The target is a thioredoxin family protein from bacteria.

Target sequence: MAPKSGAAIQVMGTGCASCHTLLENTQEAVRSLGLNVDVEYVQDMATIAGYGVMSLPALVVHGKVVSTGKVLKPAQIEALLKDGKE

Starting nanobody, numbered straight along the chain: QVQLQESGGGLVQAGDSLRLSCAASGRISYLPGAGWFRQAPGKEREFVAASYLKNEYADSVKGRFTISRNNAKNTVYLQMNSLKPEDTAVYYCVALIRDSYYDDDYDLYSFYWGQGTQVTVSS

Nothing described here was made or tested in a laboratory; the structures are computed, and so is every effect on binding.

### Design 1: positions 34, 96 and 111

The starting design, the first running best, received three substitutions: alanine 34 to lysine in CDR1, and leucine 96 to histidine and phenylalanine 111 to tyrosine in CDR3. Predicted binding was sharply reduced, so the start remained the running best. In it, Phe111 lay against the target's Met45, Ile48, Ala49, Val53 and Met54 and paired backbone to backbone with Met54, while Leu96 covered the target's Leu56. The model could not place the three new side chains reliably. All three brought polar or charged groups to largely nonpolar surroundings, which may be why the design suffered.

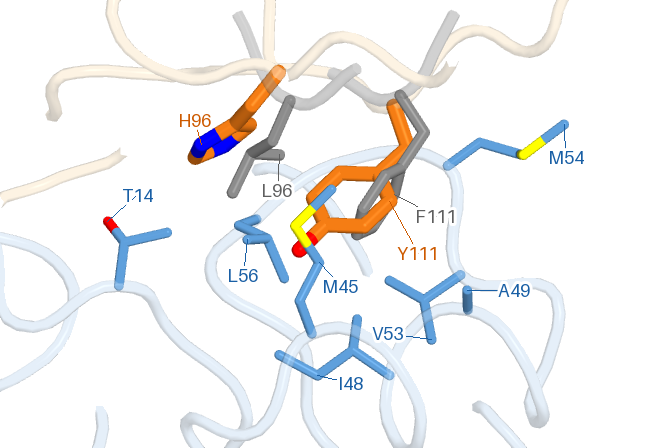
Phenylalanine 111 to tyrosine and leucine 96 to histidine, old side chains gray and new ones orange, with target residues Thr14, Met45, Ile48, Ala49, Val53, Met54 and Leu56 in blue. Each close-up shows one of several predicted models, with close polar atoms joined by dashes; a bond that most other predictions lack is treated as absent in the text.

### Design 2: positions 107 and 109

Two CDR3 substitutions were made to the starting design: aspartate 107 to threonine and tyrosine 109 to tryptophan. Predicted binding was essentially unchanged, and the start was kept. Thr107 retained the backbone hydrogen bond to the target's Ser18 but lost Asp107's contact with Cys16. Trp109 kept its backbone pairing with the target's Leu56, touched Thr14 and Leu56, and formed a hydrogen bond to Thr14, whereas Tyr109 had rested on Thr14 and Cys16. Nearby, the binder's Tyr106 let go of Ser18. One large aromatic residue probably stood in adequately for another at position 109.

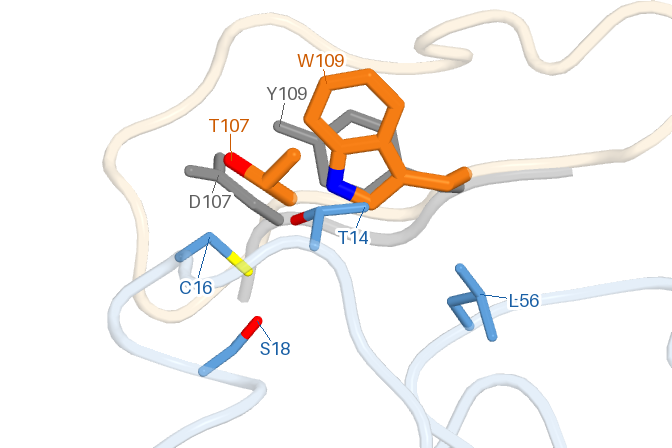
Tyrosine 109 to tryptophan and aspartate 107 to threonine, with target residues Thr14, Cys16, Ser18 and Leu56.

### Design 3: positions 56, 96 and 109

The starting design next took glutamate 56 to glutamine in CDR2, with leucine 96 to phenylalanine and tyrosine 109 to lysine in CDR3. Predicted affinity decreased, and the running best did not change. Glu56 had sat near the target's Asp44, a pairing of like charges that glutamine would relieve, yet any such gain did not carry the design. None of the new side chains had a dependable modelled position. Lysine's charge may have been a poor substitute for the tyrosine ring beside the target's Thr14 and Cys16, though the three effects cannot be separated.

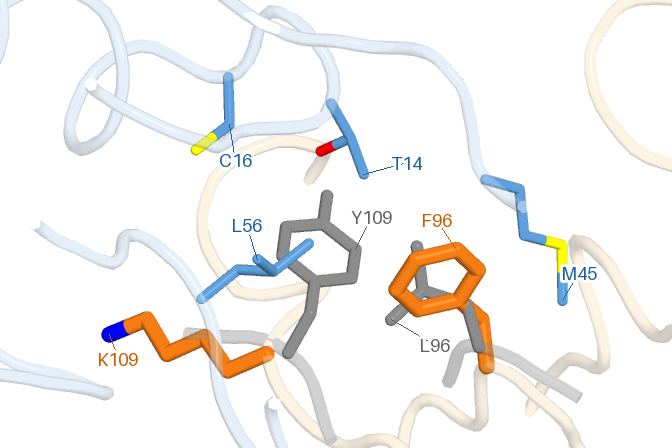
Tyrosine 109 to lysine and leucine 96 to phenylalanine, with target residues Thr14, Cys16, Met45 and Leu56.

### Design 4: positions 95 and 108

Two more CDR3 substitutions were tried on the starting design: alanine 95 to valine and leucine 108 to valine. Predicted binding was improved, and this design became the running best. Position 95 had no steady contact with the target before or after. Val108 stayed against the target's Gly69, as Leu108 had. Elsewhere, the side chain of the binder's Tyr52 gained contact with Thr14 and a hydrogen bond to its backbone. The smaller valine at 108 may have fitted the glycine surface more comfortably, but the credit belongs to the pair.

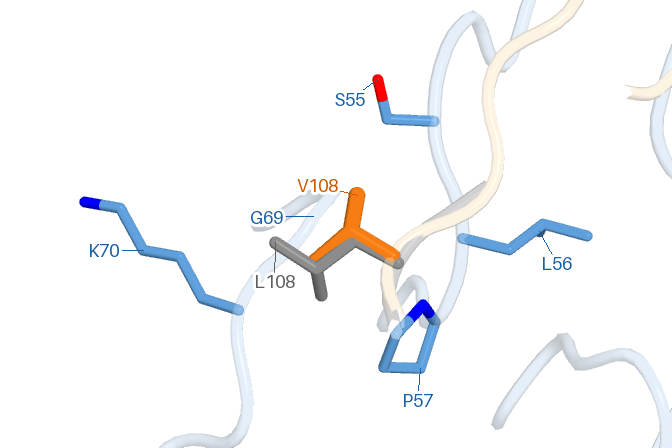
Leucine 108 to valine, with target residues Ser55, Leu56, Pro57, Gly69 and Lys70.

### Design 5: positions 35 and 107

The running best was given glycine 35 to arginine in CDR1 and aspartate 107 to glutamate in CDR3. Predicted affinity decreased by a wide margin, and the substitutions were dropped. Gly35 had only grazed the target's Met45, while Asp107 had offered its backbone to Ser18 through a hydrogen bond. Neither replacement could be positioned with confidence. Putting a long, charged arginine where there had been no side chain at all may have crowded the region near Met45.

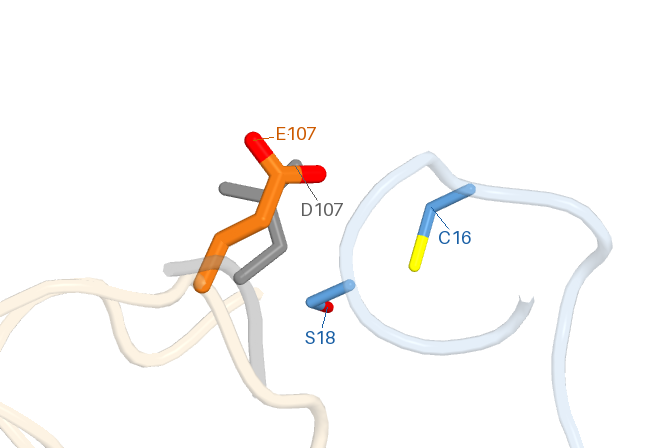
Aspartate 107 to glutamate, with target residues Cys16 and Ser18.

### Design 6: positions 107 and 110

Aspartate 107 to proline and serine 110 to asparagine, both in CDR3, were introduced into the running best. Predicted binding was improved, and both were carried forward. The backbone hydrogen bond from position 107 to the target's Ser18 survived, as did the hydrogen bond from position 110 to the target's Ser55. The binder's Tyr102 also came to rest on the target's Lys70 and Val71. Proline's stiff backbone may have helped hold the loop in a suitable shape, although asparagine 110 arrived with it.

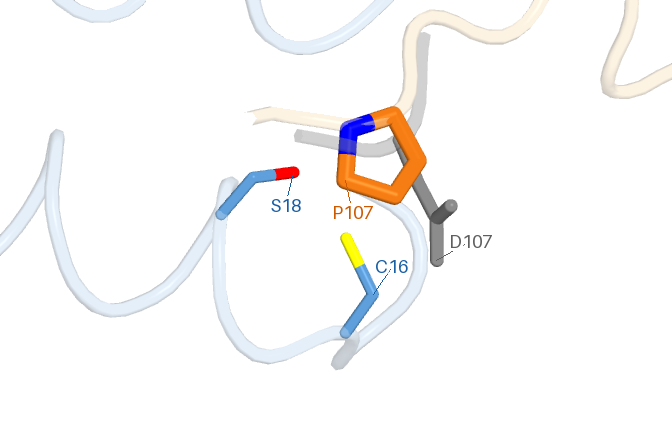
Aspartate 107 to proline, with target residues Cys16 and Ser18.

### Design 7: positions 53, 107 and 108

This design changed leucine 53 to phenylalanine in CDR2, and proline 107 to arginine and valine 108 to leucine in CDR3. Predicted binding was greatly reduced, leaving the running best in place. Arg107 lost the backbone hydrogen bond to the target's Ser18 and had no steady contact. Phe53 touched Gln43 only lightly, where Leu53 had covered it; Leu108 still met Gly69. Tyr52 lost its interactions with Thr14 and Tyr102 left Lys70, while the framework's Phe37 gained Gly50. The missing bond to Ser18 is a likely contributor.

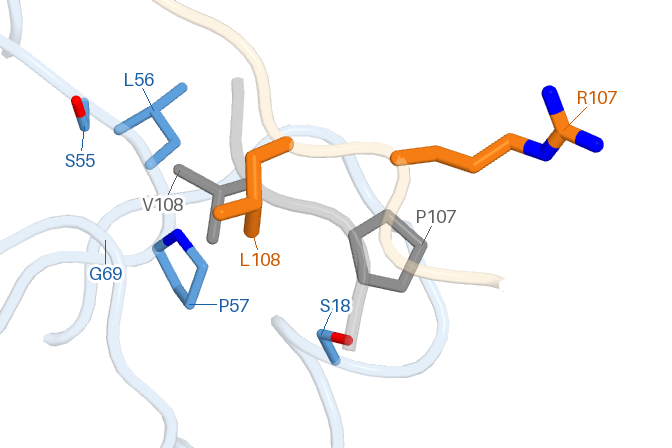
Valine 108 to leucine and proline 107 to arginine, with target residues Ser18, Ser55, Leu56, Pro57 and Gly69.

### Design 8: positions 50, 107 and 111

Alanine 50 to serine in CDR2 was combined with proline 107 to histidine and phenylalanine 111 to glutamate in CDR3. Predicted affinity decreased strongly, and the running best stood. Phe111 had been surrounded by the target's Met45, Ile48, Val53, Met54 and Leu56, and Ala50 had touched Met45. No reliable placement emerged for any of the replacements. A negative charge among those nonpolar side chains would be expected to be costly, though the other two substitutions may have added to the loss.

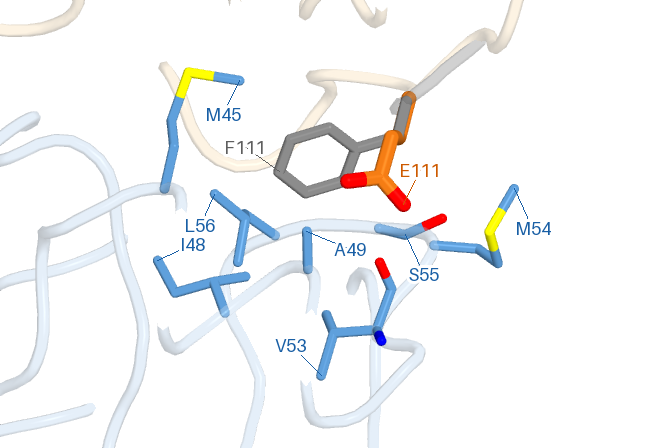
Phenylalanine 111 to glutamate, the variant laid onto the earlier design's pose, with target residues Met45, Ile48, Ala49, Val53, Met54, Ser55 and Leu56.

### Design 9: positions 52 and 111

The running best took tyrosine 52 to aspartate in CDR2 and phenylalanine 111 to methionine in CDR3. Predicted binding was reduced, so neither was kept. Asp52 gave up Tyr52's contacts with the target's Thr14 and instead used its side chain for a hydrogen bond to the backbone of Met45. Met111 kept the backbone pairing with Met54 but touched only Ala49 and Met54. Tyr102 also came away from Lys70 and Val71, and that lost coverage may have contributed.

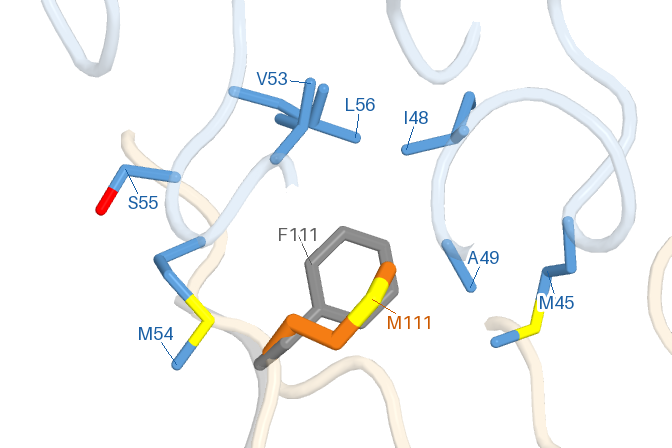
Phenylalanine 111 to methionine, with target residues Met45, Ile48, Ala49, Val53, Met54, Ser55 and Leu56.

### Design 10: positions 95 and 99

Valine 95 to alanine and aspartate 99 to asparagine were made in CDR3 of the running best. Predicted binding was about the same, and the running best was retained. Neither position had a steady contact with the target, before or after. With no direct contact to lose, a neutral result is unsurprising.

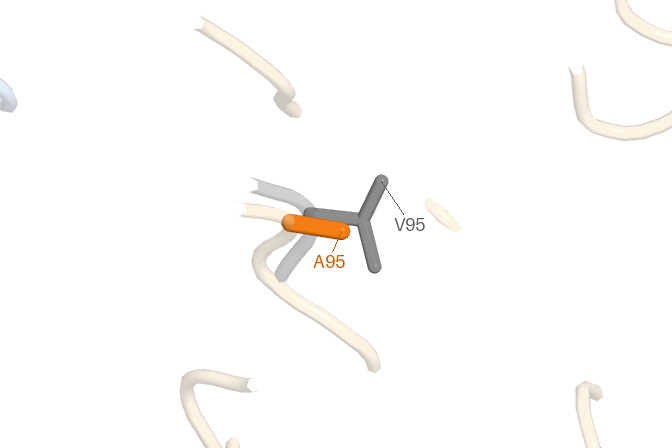
Valine 95 to alanine, with no target residue close enough to be drawn.

### Design 11: positions 34, 52 and 109

Three loops were altered together: alanine 34 to asparagine in CDR1, tyrosine 52 to aspartate in CDR2 and tyrosine 109 to alanine in CDR3. Predicted affinity was virtually unchanged, and the running best stayed. Asn34 brushed the target's Met45 as Ala34 had. Asp52 exchanged Thr14 for contact with Met45 and a side-chain hydrogen bond to its backbone. Ala109 lost the contacts with Thr14 and Cys16 but preserved the backbone pairing with Leu56, which may explain why so small a side chain was tolerated.

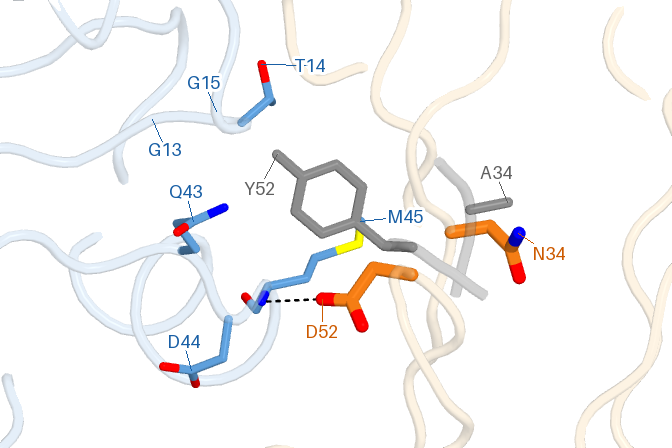
Tyrosine 52 to aspartate and alanine 34 to asparagine, with target residues Gly13, Thr14, Gly15, Gln43, Asp44 and Met45.

### Design 12: positions 52, 99 and 111

Tyrosine 52 to aspartate and phenylalanine 111 to methionine returned, now with aspartate 99 to asparagine. Predicted binding was improved, and all three entered the running best. Asp52 lay against the target's Met45; Met111 again met Ala49 and Met54 and kept its backbone pairing with Met54. This time Tyr102 held on to Lys70 and Val71. Asparagine 99 was the only difference from Design 9, yet it had no steady contact, so the contacts do not explain its apparent benefit.

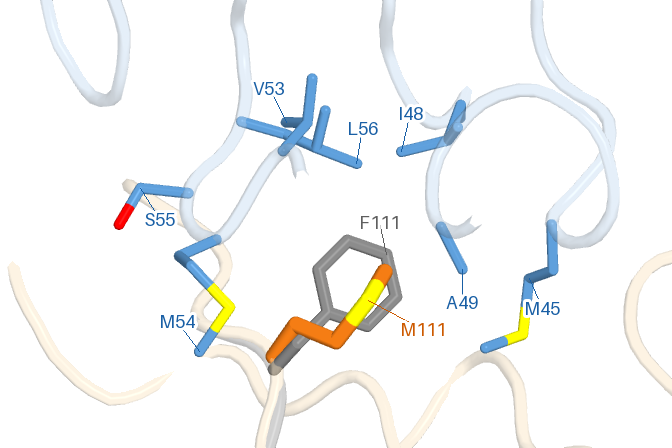
Phenylalanine 111 to methionine, with target residues Met45, Ile48, Ala49, Val53, Met54, Ser55 and Leu56.

### Design 13: positions 33, 94 and 102

The new running best received glycine 33 to valine in CDR1, with valine 94 to threonine and tyrosine 102 to histidine in CDR3. Predicted affinity decreased severely, and none was retained. Gly33 had lightly touched the target's Met45, Val94 had covered the same residue, and Tyr102 had rested on Lys70 and Val71. The replacements had no trustworthy modelled positions. Threonine's polar group may have suited Met45 less well than valine did, but the contributions are tangled.

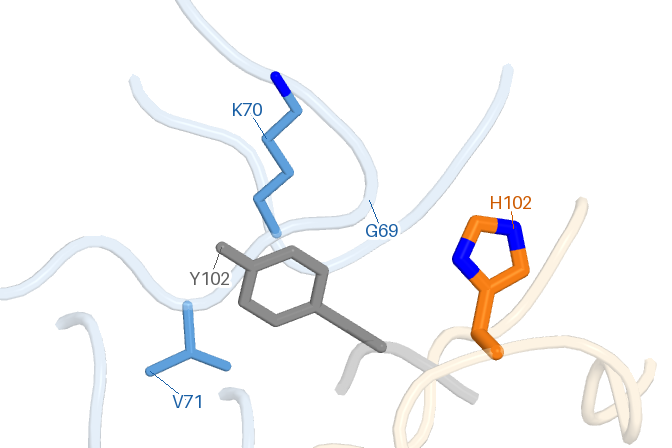
Tyrosine 102 to histidine, with target residues Gly69, Lys70 and Val71.

### Design 14: positions 53 and 96

Leucine 53 to arginine in CDR2 was paired with leucine 96 to phenylalanine in CDR3. Predicted binding was reduced, and the running best was unchanged. Arg53 made firmer contact with the target's Gln43 than Leu53 had, and Phe96 reached Met45 and Ile48 as well as Leu56. More contact therefore did not mean a better prediction. The bulkier phenylalanine may have strained its surroundings.

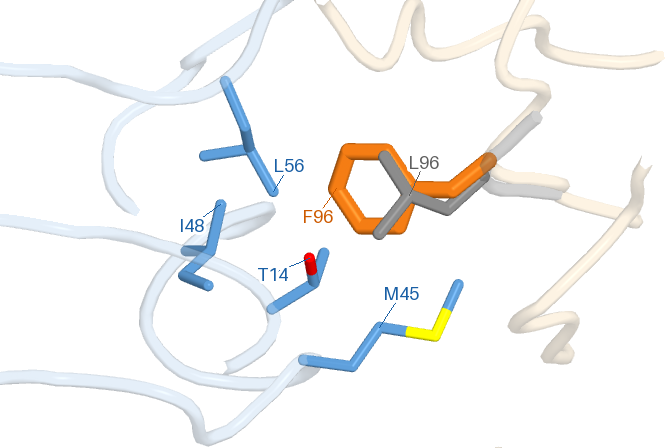
Leucine 96 to phenylalanine, with target residues Thr14, Met45, Ile48 and Leu56.

### Design 15: positions 106 and 111

In CDR3, tyrosine 106 was changed to asparagine and methionine 111 to phenylalanine. Predicted binding was reduced by a large margin, so the running best kept Tyr106 and Met111. Phe111 regained its wide contact with the target's Met45, Ile48, Val53, Met54 and Leu56. Asn106, however, kept only Val71 and lost Ser18, and Tyr102 left both Lys70 and Val71. Asparagine is smaller than tyrosine and has no ring, so it probably covered this edge less well.

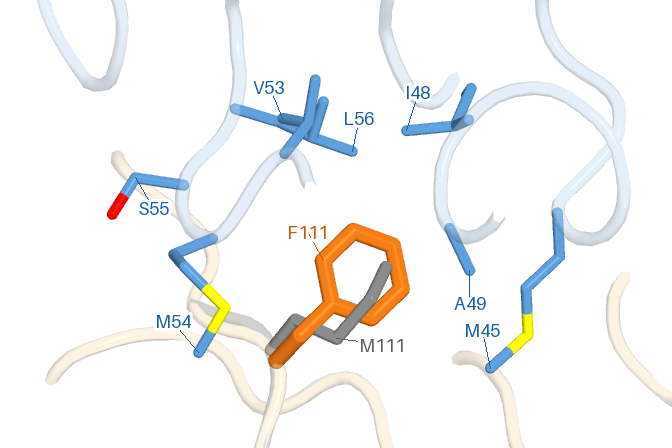
Methionine 111 to phenylalanine, with target residues Met45, Ile48, Ala49, Val53, Met54, Ser55 and Leu56.

### Design 16: positions 53, 101 and 103

Leucine 53 to arginine in CDR2 was tried again, with tyrosine 101 to aspartate and aspartate 103 to proline in CDR3. Predicted affinity increased, and the design became the running best. Arg53 only skimmed the target's Gln43, and positions 101 and 103 had no steady contact. The changes appeared elsewhere: Tyr102 left Lys70 and Val71, while Tyr106 gave up Ser18, moved onto Lys70 and formed a side-chain hydrogen bond to the backbone of Val71. That new bond may have offset the losses.

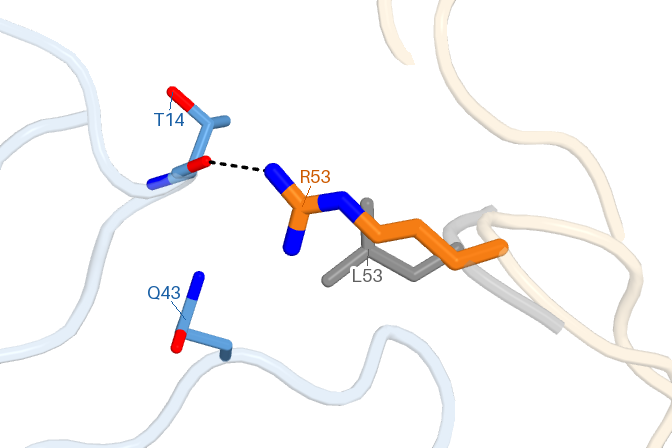
Leucine 53 to arginine, with target residues Thr14 and Gln43.

### The overall best

Design 16 was the best of all, with predicted binding far better than that of the start.

Final sequence: QVQLQESGGGLVQAGDSLRLSCAASGRISYLPGAGWFRQAPGKEREFVAASDRKNEYADSVKGRFTISRNNAKNTVYLQMNSLKPEDTAVYYCVVLIRNSDYPDDYPVYNMYWGQGTQVTVSS

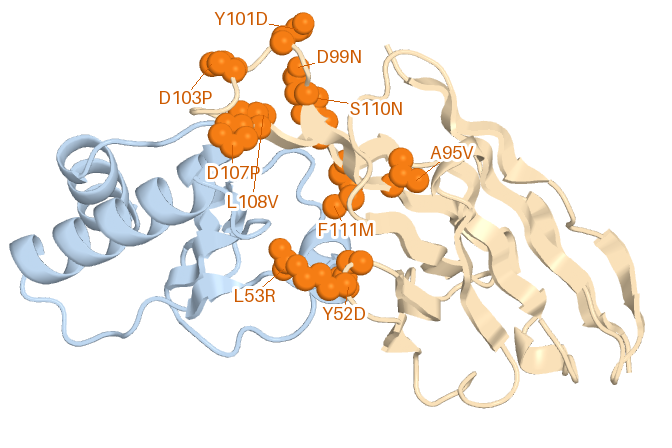
The whole final complex, target pale blue and binder pale orange, with the side chains that differ from the start as orange spheres.

### What this target wants from a binder

The predictions favor a CDR3 that carries most of the interface. Position 111 calls for a nonpolar side chain among the target's Met45, Ala49 and Met54: methionine served in the final design and phenylalanine in earlier ones, while designs with tyrosine or glutamate fell sharply. Leucine suits position 96, over Leu56; designs with histidine or phenylalanine there did worse, always alongside other substitutions. Valine at 94, against Met45, also looks worth keeping.

At position 107, the backbone hydrogen bond to Ser18 seems to matter most. Proline and threonine kept it, whereas arginine lost it in a much weaker design; glutamate and histidine also appeared in designs that dropped sharply. Position 109 relies on backbone pairing with Leu56: tryptophan and alanine were tolerated, but lysine is best avoided. A small nonpolar valine at 108, a polar asparagine or serine at 110 to reach Ser55, and tyrosine at 106 for Lys70 and Val71 complete the loop.

Near Met45, positions 33 to 35 are better left small and uncharged, since valine 33, lysine 34 and arginine 35 all came with large predicted losses, though never alone. Position 52 accepted tyrosine or aspartate, depending on its companions. Substitutions at 99, 101 and 103 accompanied gains without touching the target, so their value remains unexplained. Finally, contact alone is an unreliable guide: Designs 14 and 15 each widened it at one position and were still predicted to bind less well.